The target is an AraC-type DNA-binding protein from Actinomycetes, or possibly one domain of it, with the sequence: MTRFIDANLADPQLSPSTIAAAHFVSVRALHQVFEGSGETVSGEIRRRRIDRCRQDLADAQQSQVPVAAIGARWGLSDPAHFSRLFRSVVGSPPAAFRRGSLS

The starting design is an 88-residue helical minibinder: SPLSLSERIGTGSFERFSRLIGATLLEEAGRKERYSFEDIERARERNADMVSPEGFRRLVERSREAVERRGSLSVEEIFEVIGEVFFQ

Computed backbone of the complex, before any changes:
């Protein structure tokens, strides 16, 4: 089984249409897979990107990597959007989260 | 650990499409032990909105190959063909 989404999570071009094409399903069928989960496919992609950013921000070996660079690494290239999304999912801004994690 | 997004998409698509194909076969061709290529093709066409154009072409190709070898397919063999497309 292909792990396309996980392998391409950093690609900013990842979208419902590229995901559906890679799995040989229609976009409608892709959305139907997610109807019972309480989250859209786009929402789950964003949440998984934030989870990866959170892991990297908590990594002491990456303490000198700029916060914005960690966002861009995972397909969240706009720093202001990254900061807002991170806060909405995690509960604190990325820099504050890093400080709390590395202390 | 929960399934990856790719695993969820593959499993969900297989389960949904197989159920629709099985229901269509029963409704339009009746309960049989083996189904002809015509039965299978009609069921696929009725449910074509569930797959991409490339997915549909792969289903047709693999079903034709299987029917050429066997003359007809059981429902399990039809589901095996479907799985080859969604679990590649």
């Amino acid at each position: 089984m292909t792990r396309f989404i996980d392998a391409n999570l950093a690609d900013p071009q990842l979208s419902p249409s590229t995901i559906a094409a890679a799995h040989f399903v229609s976009v409608r069928a892709l959305h139907q897979v997610f109807e019972g989960s309480g989250e859209t496919v786009s929402g789950e992609i964003r949440r998984r990107r934030i989870d990866r950013c959170r892991q990297d921000l908590a990594d002491a070996q990456q303490s000198q990597v700029p916060v914005a660079a960690i966002g861009a690494r995972w397909g969240l290239s706009d720093p202001a959007h990254f900061s807002r999304l991170f806060r909405s999912v995690v509960g604190s801004p990325p820099a504050a989260f890093r400080r709390g994690s590395l202390s | 650990s929960p399934l990856s997004l790719s695993e969820r998409i593959g499993t969900g698509s297989f389960e949904r499409f197989s159920r629709l194909i099985g229901a269509t076969l029963l409704e339009e061709a009746g309960r049989k032990e083996r189904y002809s290529f015509e039965d299978i093709e009609r069921a696929r066409e009725r449910n074509a909105d569930m797959v991409s154009p490339e997915g549909f072409r792969r289903l047709v190709e693999r079903s034709r190959e299987a029917v050429e070898r066997r003359g007809s397919l059981s429902v399990e063999e039809i589901f095996e063909v479907i799985g080859e497309v969604f679990f590649q």

The site on the target is largely helical. Helix 1 of the binder lies against the hydrophobic target residues I5, L30 and F34, which are bordered by R3, H23, Q32, E44 and R48. The end of binder helix 2, the following loop and parts of helices 3 and 4 meet a target loop comprising F24, V25 and S26.

All structures and outcomes described here are computed predictions, and binding has not been measured. Each trial makes substitutions in the working design, the best binder up to that point, and is compared with it.

## Trial 1: F79->R

F79, in binder helix 4, has no persistent contact with the target. Predicted affinity decreases with F79->R, and the variant cannot be placed reliably on the target. Interface contacts do not explain this, and the starting design is retained.

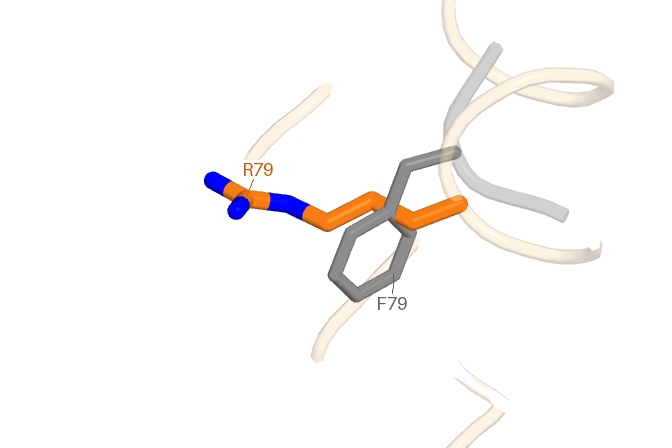
F79->R, with no target residue near enough to draw; close-ups show the old side chain in gray, the new one in orange and target residues in blue. Throughout, dashed lines are the polar contacts of just the one model drawn; a bond that most other predictions lack is treated as absent in the text.

## Trial 2: G12->L, D49->F, F86->S

Binder G12 grazes target V33, and F86 rests on target V25. Binder D49 forms a salt bridge with target R28 and a backbone hydrogen bond to target S26. The calculation disfavors the combination, which has no well-defined binding mode and is dropped. Lost charge pairing, lost hydrophobic packing or crowding at position 12 could each contribute.

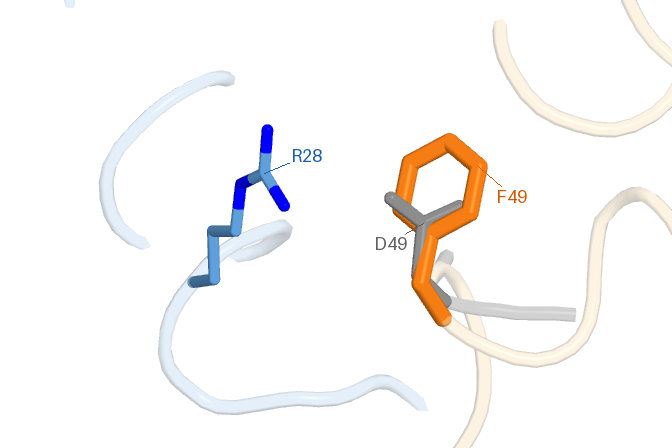
D49->F beside target R28.

## Trial 3: V51->L

V51, in the binder loop after helix 2, makes marginal contact with target F24, V25 and S26. With leucine, predicted affinity increases, and V51->L enters the working design. L51 touches the same residues just as lightly, while the salt bridge from binder E7 to target R3 is lost, so the contacts leave the gain unexplained.

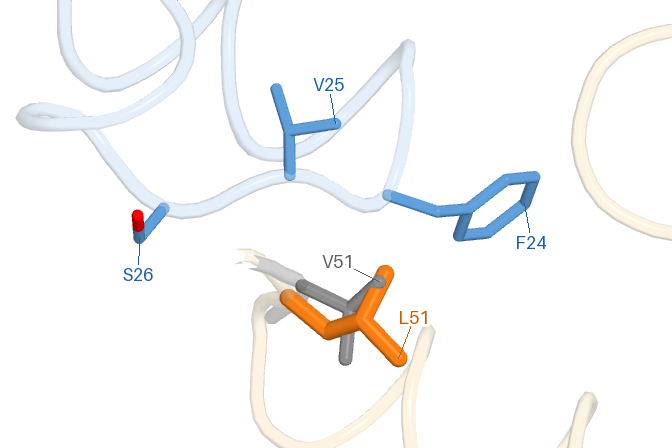
V51->L with target F24, V25 and S26.

## Trial 4: L5->Q, R8->L

In binder helix 1, L5 sits among target I5, F34, E44 and R48, while R8 pairs with target E44 and lies near the similarly charged R48. Predicted affinity decreases sharply, and the pair is discarded. No reliable complex emerges. A polar glutamine probably suits the hydrophobic patch poorly, and leucine cannot form the salt bridge, but the two effects are not separated.

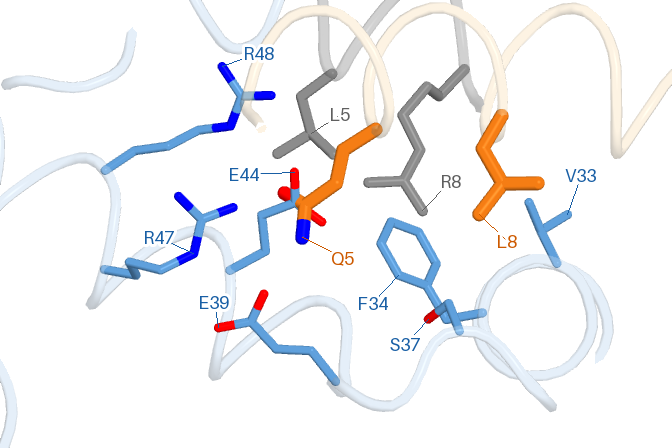
L5->Q and R8->L, overlaid on the earlier pose, near target F34, E44, R47 and R48.

## Trial 5: L5->W, G55->V, Q88->L

Binder L5 is replaced along with G55, which skims target F24, and Q88, which lies against the same ring. The set is strongly disfavored by the calculation and is not kept. Its placement on the target is uncertain. Tryptophan may be too large for the space beside target I5 and F34, although either change near F24 could also be responsible.

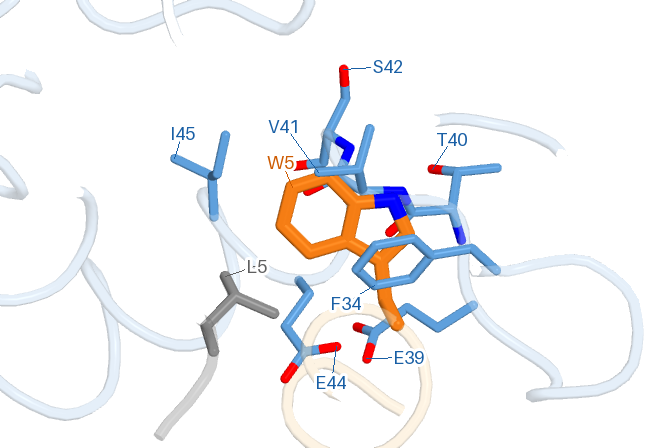
L5->W, overlaid on the earlier pose, near target F34, V41, E44 and I45.

## Trial 6: G10->L

G10 in binder helix 1 only just reaches target H23. Predicted affinity decreases with leucine, so glycine stays. The variant adopts no dependable orientation, possibly because the helix passes too close to the target here to admit a bulky side chain.

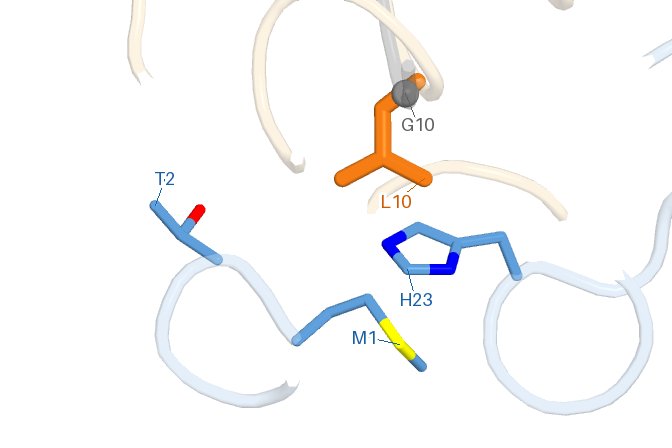
G10->L with target M1, T2 and H23.

## Trial 7: M50->Q

M50, at the end of binder helix 2, contacts target A29 and shares a main-chain hydrogen bond with target S26. The calculation favors M50->Q, which is carried forward. Glutamine keeps the hydrogen bond but gives up the A29 contact. Elsewhere, binder S6 gains a backbone hydrogen bond to target H23, binder E7 meets target T2, and binder V85 leaves target F24. The benefit may come from a small resettling of the binder.

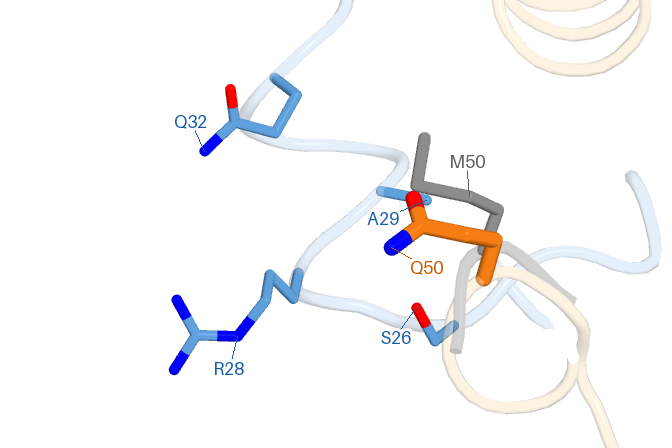
M50->Q with target S26, R28, A29 and Q32.

## Trial 8: T11->L, G22->E, F79->R

Binder T11 and G22 in helix 1, and F79 in helix 4, all lack consistent target contacts. Predicted affinity increases, and all three substitutions join the working design. The new residues do not engage the target either, so the effect may lie within the binder, where leucine and glutamate suit a helix better than threonine and glycine. F79->R was disfavored alone in trial 1, suggesting that its cost is outweighed here or depends on context.

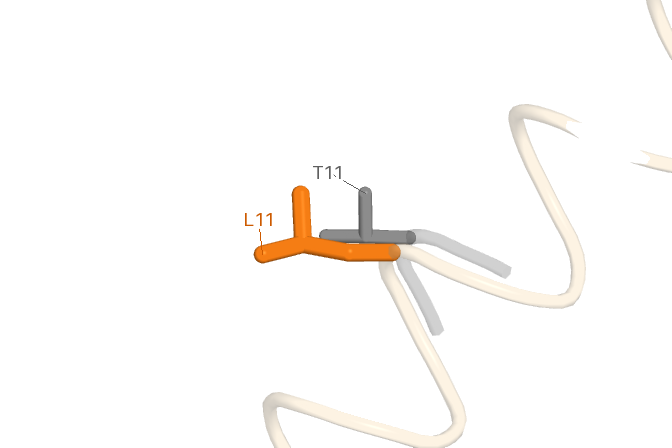
T11->L, with no target residue close enough to be shown.

## Trial 9: S13->M, R62->K

S13 in binder helix 1 lightly contacts target V25 and V33, whereas R62 in helix 3 has no regular partner on the target. A large decrease in predicted affinity follows, and neither substitution is kept. M13 presses against target V25, A29 and V33, while K62 makes no lasting contact. Methionine is the likelier cause, though this trial alone cannot establish that.

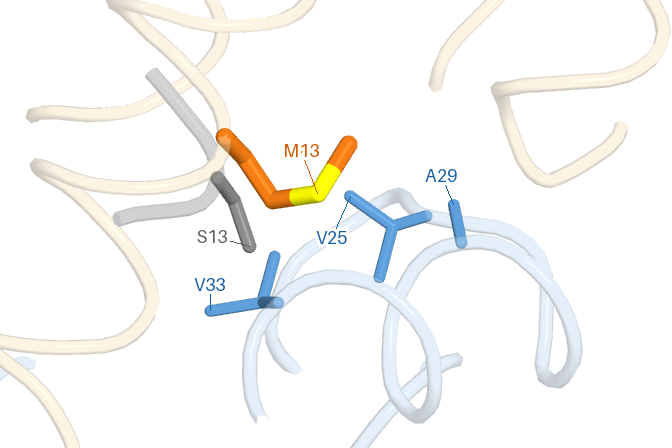
S13->M with target V25, A29 and V33.

## Trial 10: S13->M

The serine bordering target V25 and V33 is now replaced with binder R62 left intact. Predicted affinity again decreases sharply, so S13->M is sufficient for the loss and is rejected. Methionine once more contacts target V25, A29 and V33. Added hydrophobic contact need not help: a long side chain here may prevent helix 1 from seating well.

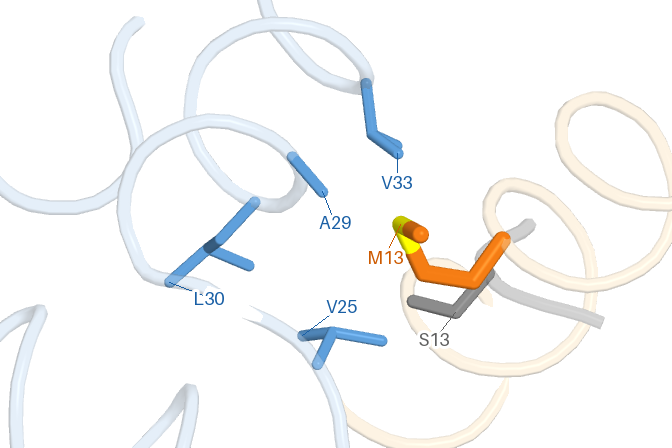
S13->M with target V25, A29, L30 and V33.

## Trial 11: S6->Q, E7->Y

In the working design, S6 hydrogen-bonds to the backbone of target T2 and I5, and both S6 and E7 lie against target T2. The calculation strongly disfavors the pair, leaving the working design unchanged. Q6 contacts target T2, R3 and H23 without those hydrogen bonds, and Y7 has no stable contact. Serine's short reach probably positions its hydroxyl at the target backbone in a way glutamine cannot match, although tyrosine may share the cost.

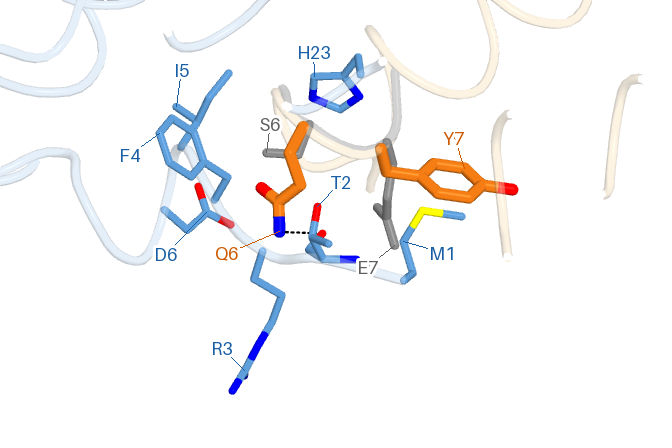
S6->Q and E7->Y with target M1 through D6 and H23.

## Trial 12: R44->F

R44 in binder helix 2 makes no sustained contact with the target. With R44->F, predicted affinity decreases, and arginine is retained. F44 also stays off the interface. Binder D49 regains its salt bridge with target R28, binder Q50 contacts target A29, and binder R8 is no longer near target R47. These apparently helpful changes do not account for the result.

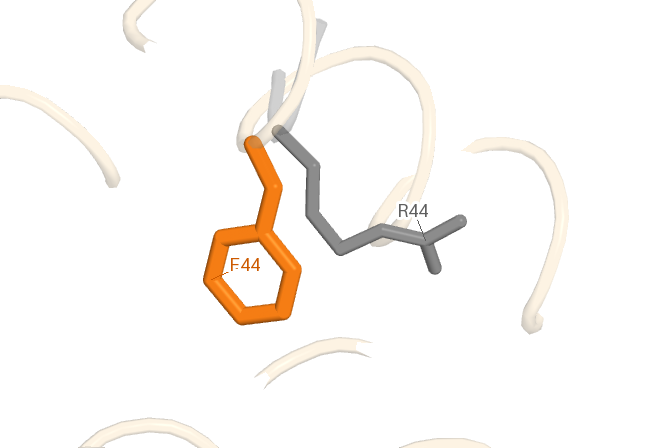
R44->F, with no target residue within drawing range.

## Trial 13: S13->Y

An aromatic ring replaces the small binder serine at the edge of target V25 and V33. S13->Y is strongly disfavored by the calculation and is set aside. No convincing binding mode is found, consistent with limited room at this position.

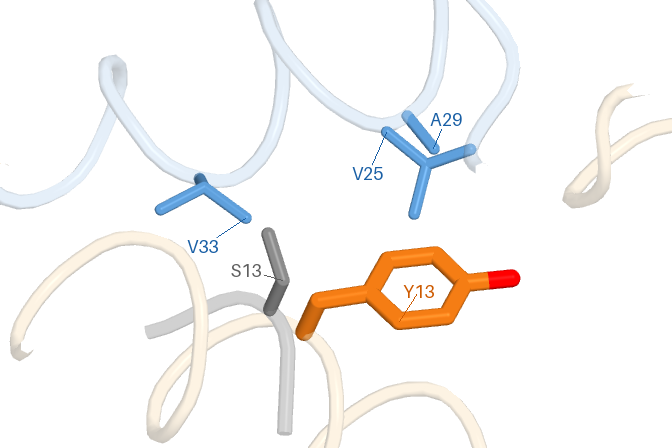
S13->Y with target V25, A29 and V33.

## Trial 14: S13->M, F14->Y

Binder S13, next to target V25 and V33, changes together with F14, which has no persistent target contact. Predicted affinity decreases steeply, and both substitutions are dropped. M13 again lies against target V25, A29 and V33, and Y14 stays uninvolved. The neighboring tyrosine evidently does not compensate for methionine.

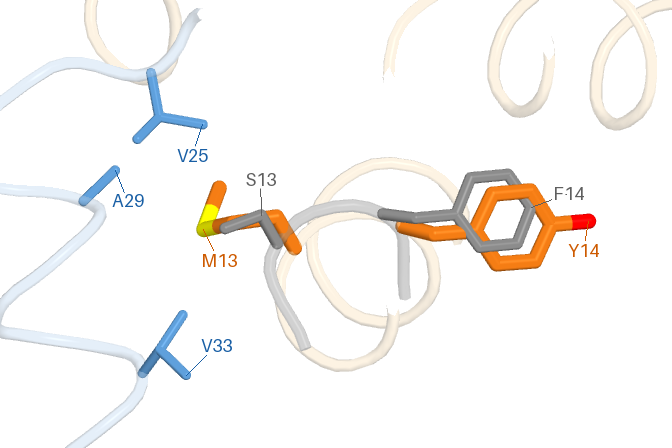
S13->M and F14->Y with target V25, A29 and V33.

## Trial 15: L5->Y

Binder L5, nestled against target I5, F34, E44 and R48, is here changed alone. The result is a large decrease in predicted affinity, so leucine remains. Tyrosine touches the same residues, while binder S6 gains contact with target R3 and binder R8 moves away from target R47. Since the partners of position 5 are unchanged, the problem is plausibly one of fit, with a rigid, polar-tipped ring suiting the patch less well than leucine.

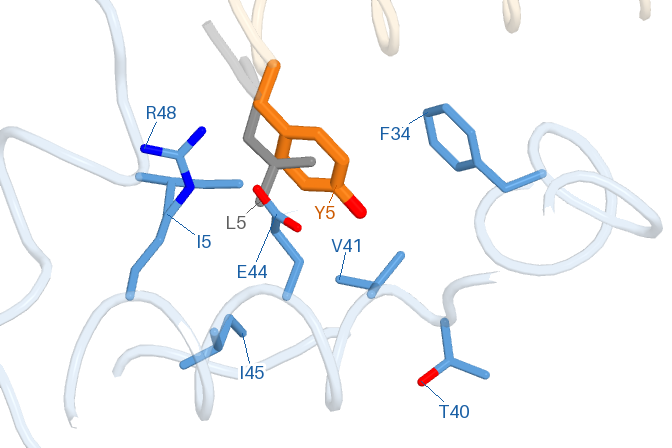
L5->Y among target I5, F34, V41, E44 and R48.

## Trial 16: G12->A, E84->S

Binder G12 makes only glancing contact with target V33, and E84 in helix 4 has no steady partner on the target. The calculation favors the pair, and both are adopted. A12 now rests against target V33, although binder L5 and R8 lose their contacts with target E44, and R8 is no longer near target R47. Alanine may fill a small gap and stabilize helix 1, but its contribution cannot be separated from that of E84->S.

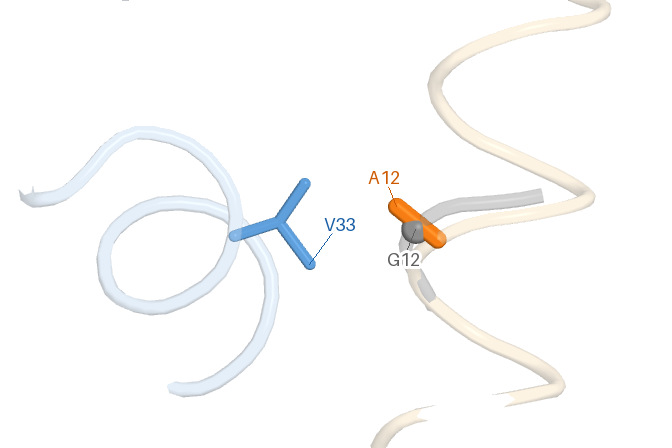
G12->A beside target V33.

## Trial 17: S6->F

Binder S6 contacts target T2 and R3, hydrogen-bonds to the backbone of target F4 and I5, and bonds through its own backbone to target H23. Predicted affinity decreases greatly with S6->F, which is not kept. The ring reaches target N8, L14, I19 and H23, and the H23 bond survives, but the bonds to the target backbone disappear. Binder L5 also loses target I5, though it and binder R8 recover target E44. As with glutamine, new packing seems unable to replace serine's hydrogen bonds.

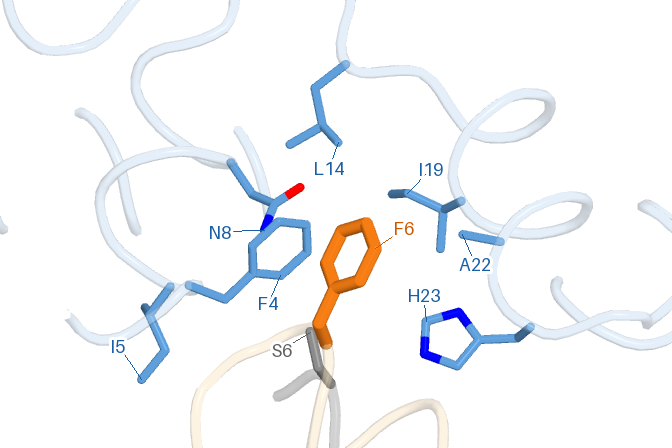
S6->F with target F4, I5, N8, L14, I19 and H23.

## The final design and the site's preferences

The best design is the one from trial 16, which the calculation strongly favors over the start and which has a confidently predicted interface. It carries T11->L, G12->A, G22->E, M50->Q, V51->L, F79->R and E84->S.

Its sequence is: SPLSLSERIGLASFERFSRLIEATLLEEAGRKERYSFEDIERARERNADQLSPEGFRRLVERSREAVERRGSLSVEEIREVIGSVFFQ

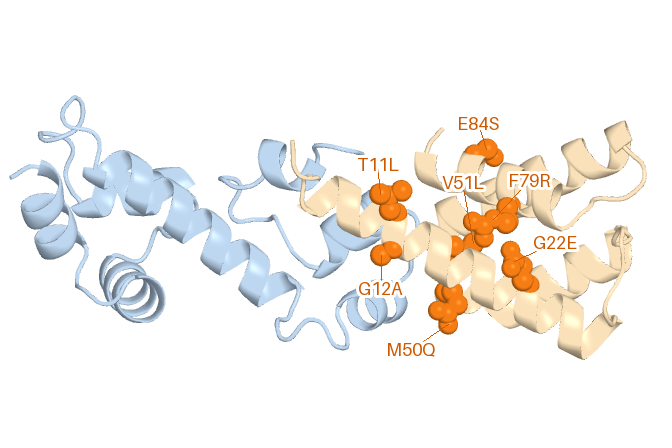
The final complex, with the target in pale blue, the binder in pale orange and side chains that differ from the start as orange spheres.

The predictions favor a binder whose first helix combines aliphatic anchors with small residues. L5 lies against target I5 and R48, and I9, which was never varied, covers target H23, L30 and F34. Position 6 is best served by serine, whose hydroxyl can bond to the target's N-terminal backbone. Glycine is preferred at 10 and serine at 13, while alanine at 12, introduced alongside another substitution, fits against target V33.

At the target loop, the modelled interface relies on backbone hydrogen bonds from binder D49 and Q50 to target S26, and from binder S52 to target F24. Binder E54 and R58 flank target F24, and binder F86 covers target V25. Glutamine is favored over methionine at binder position 50, and leucine over valine at 51.

The predictions argue against an aromatic residue at binder position 5 and against larger side chains at 6, 10 and 13, even where these add hydrophobic contact with the target.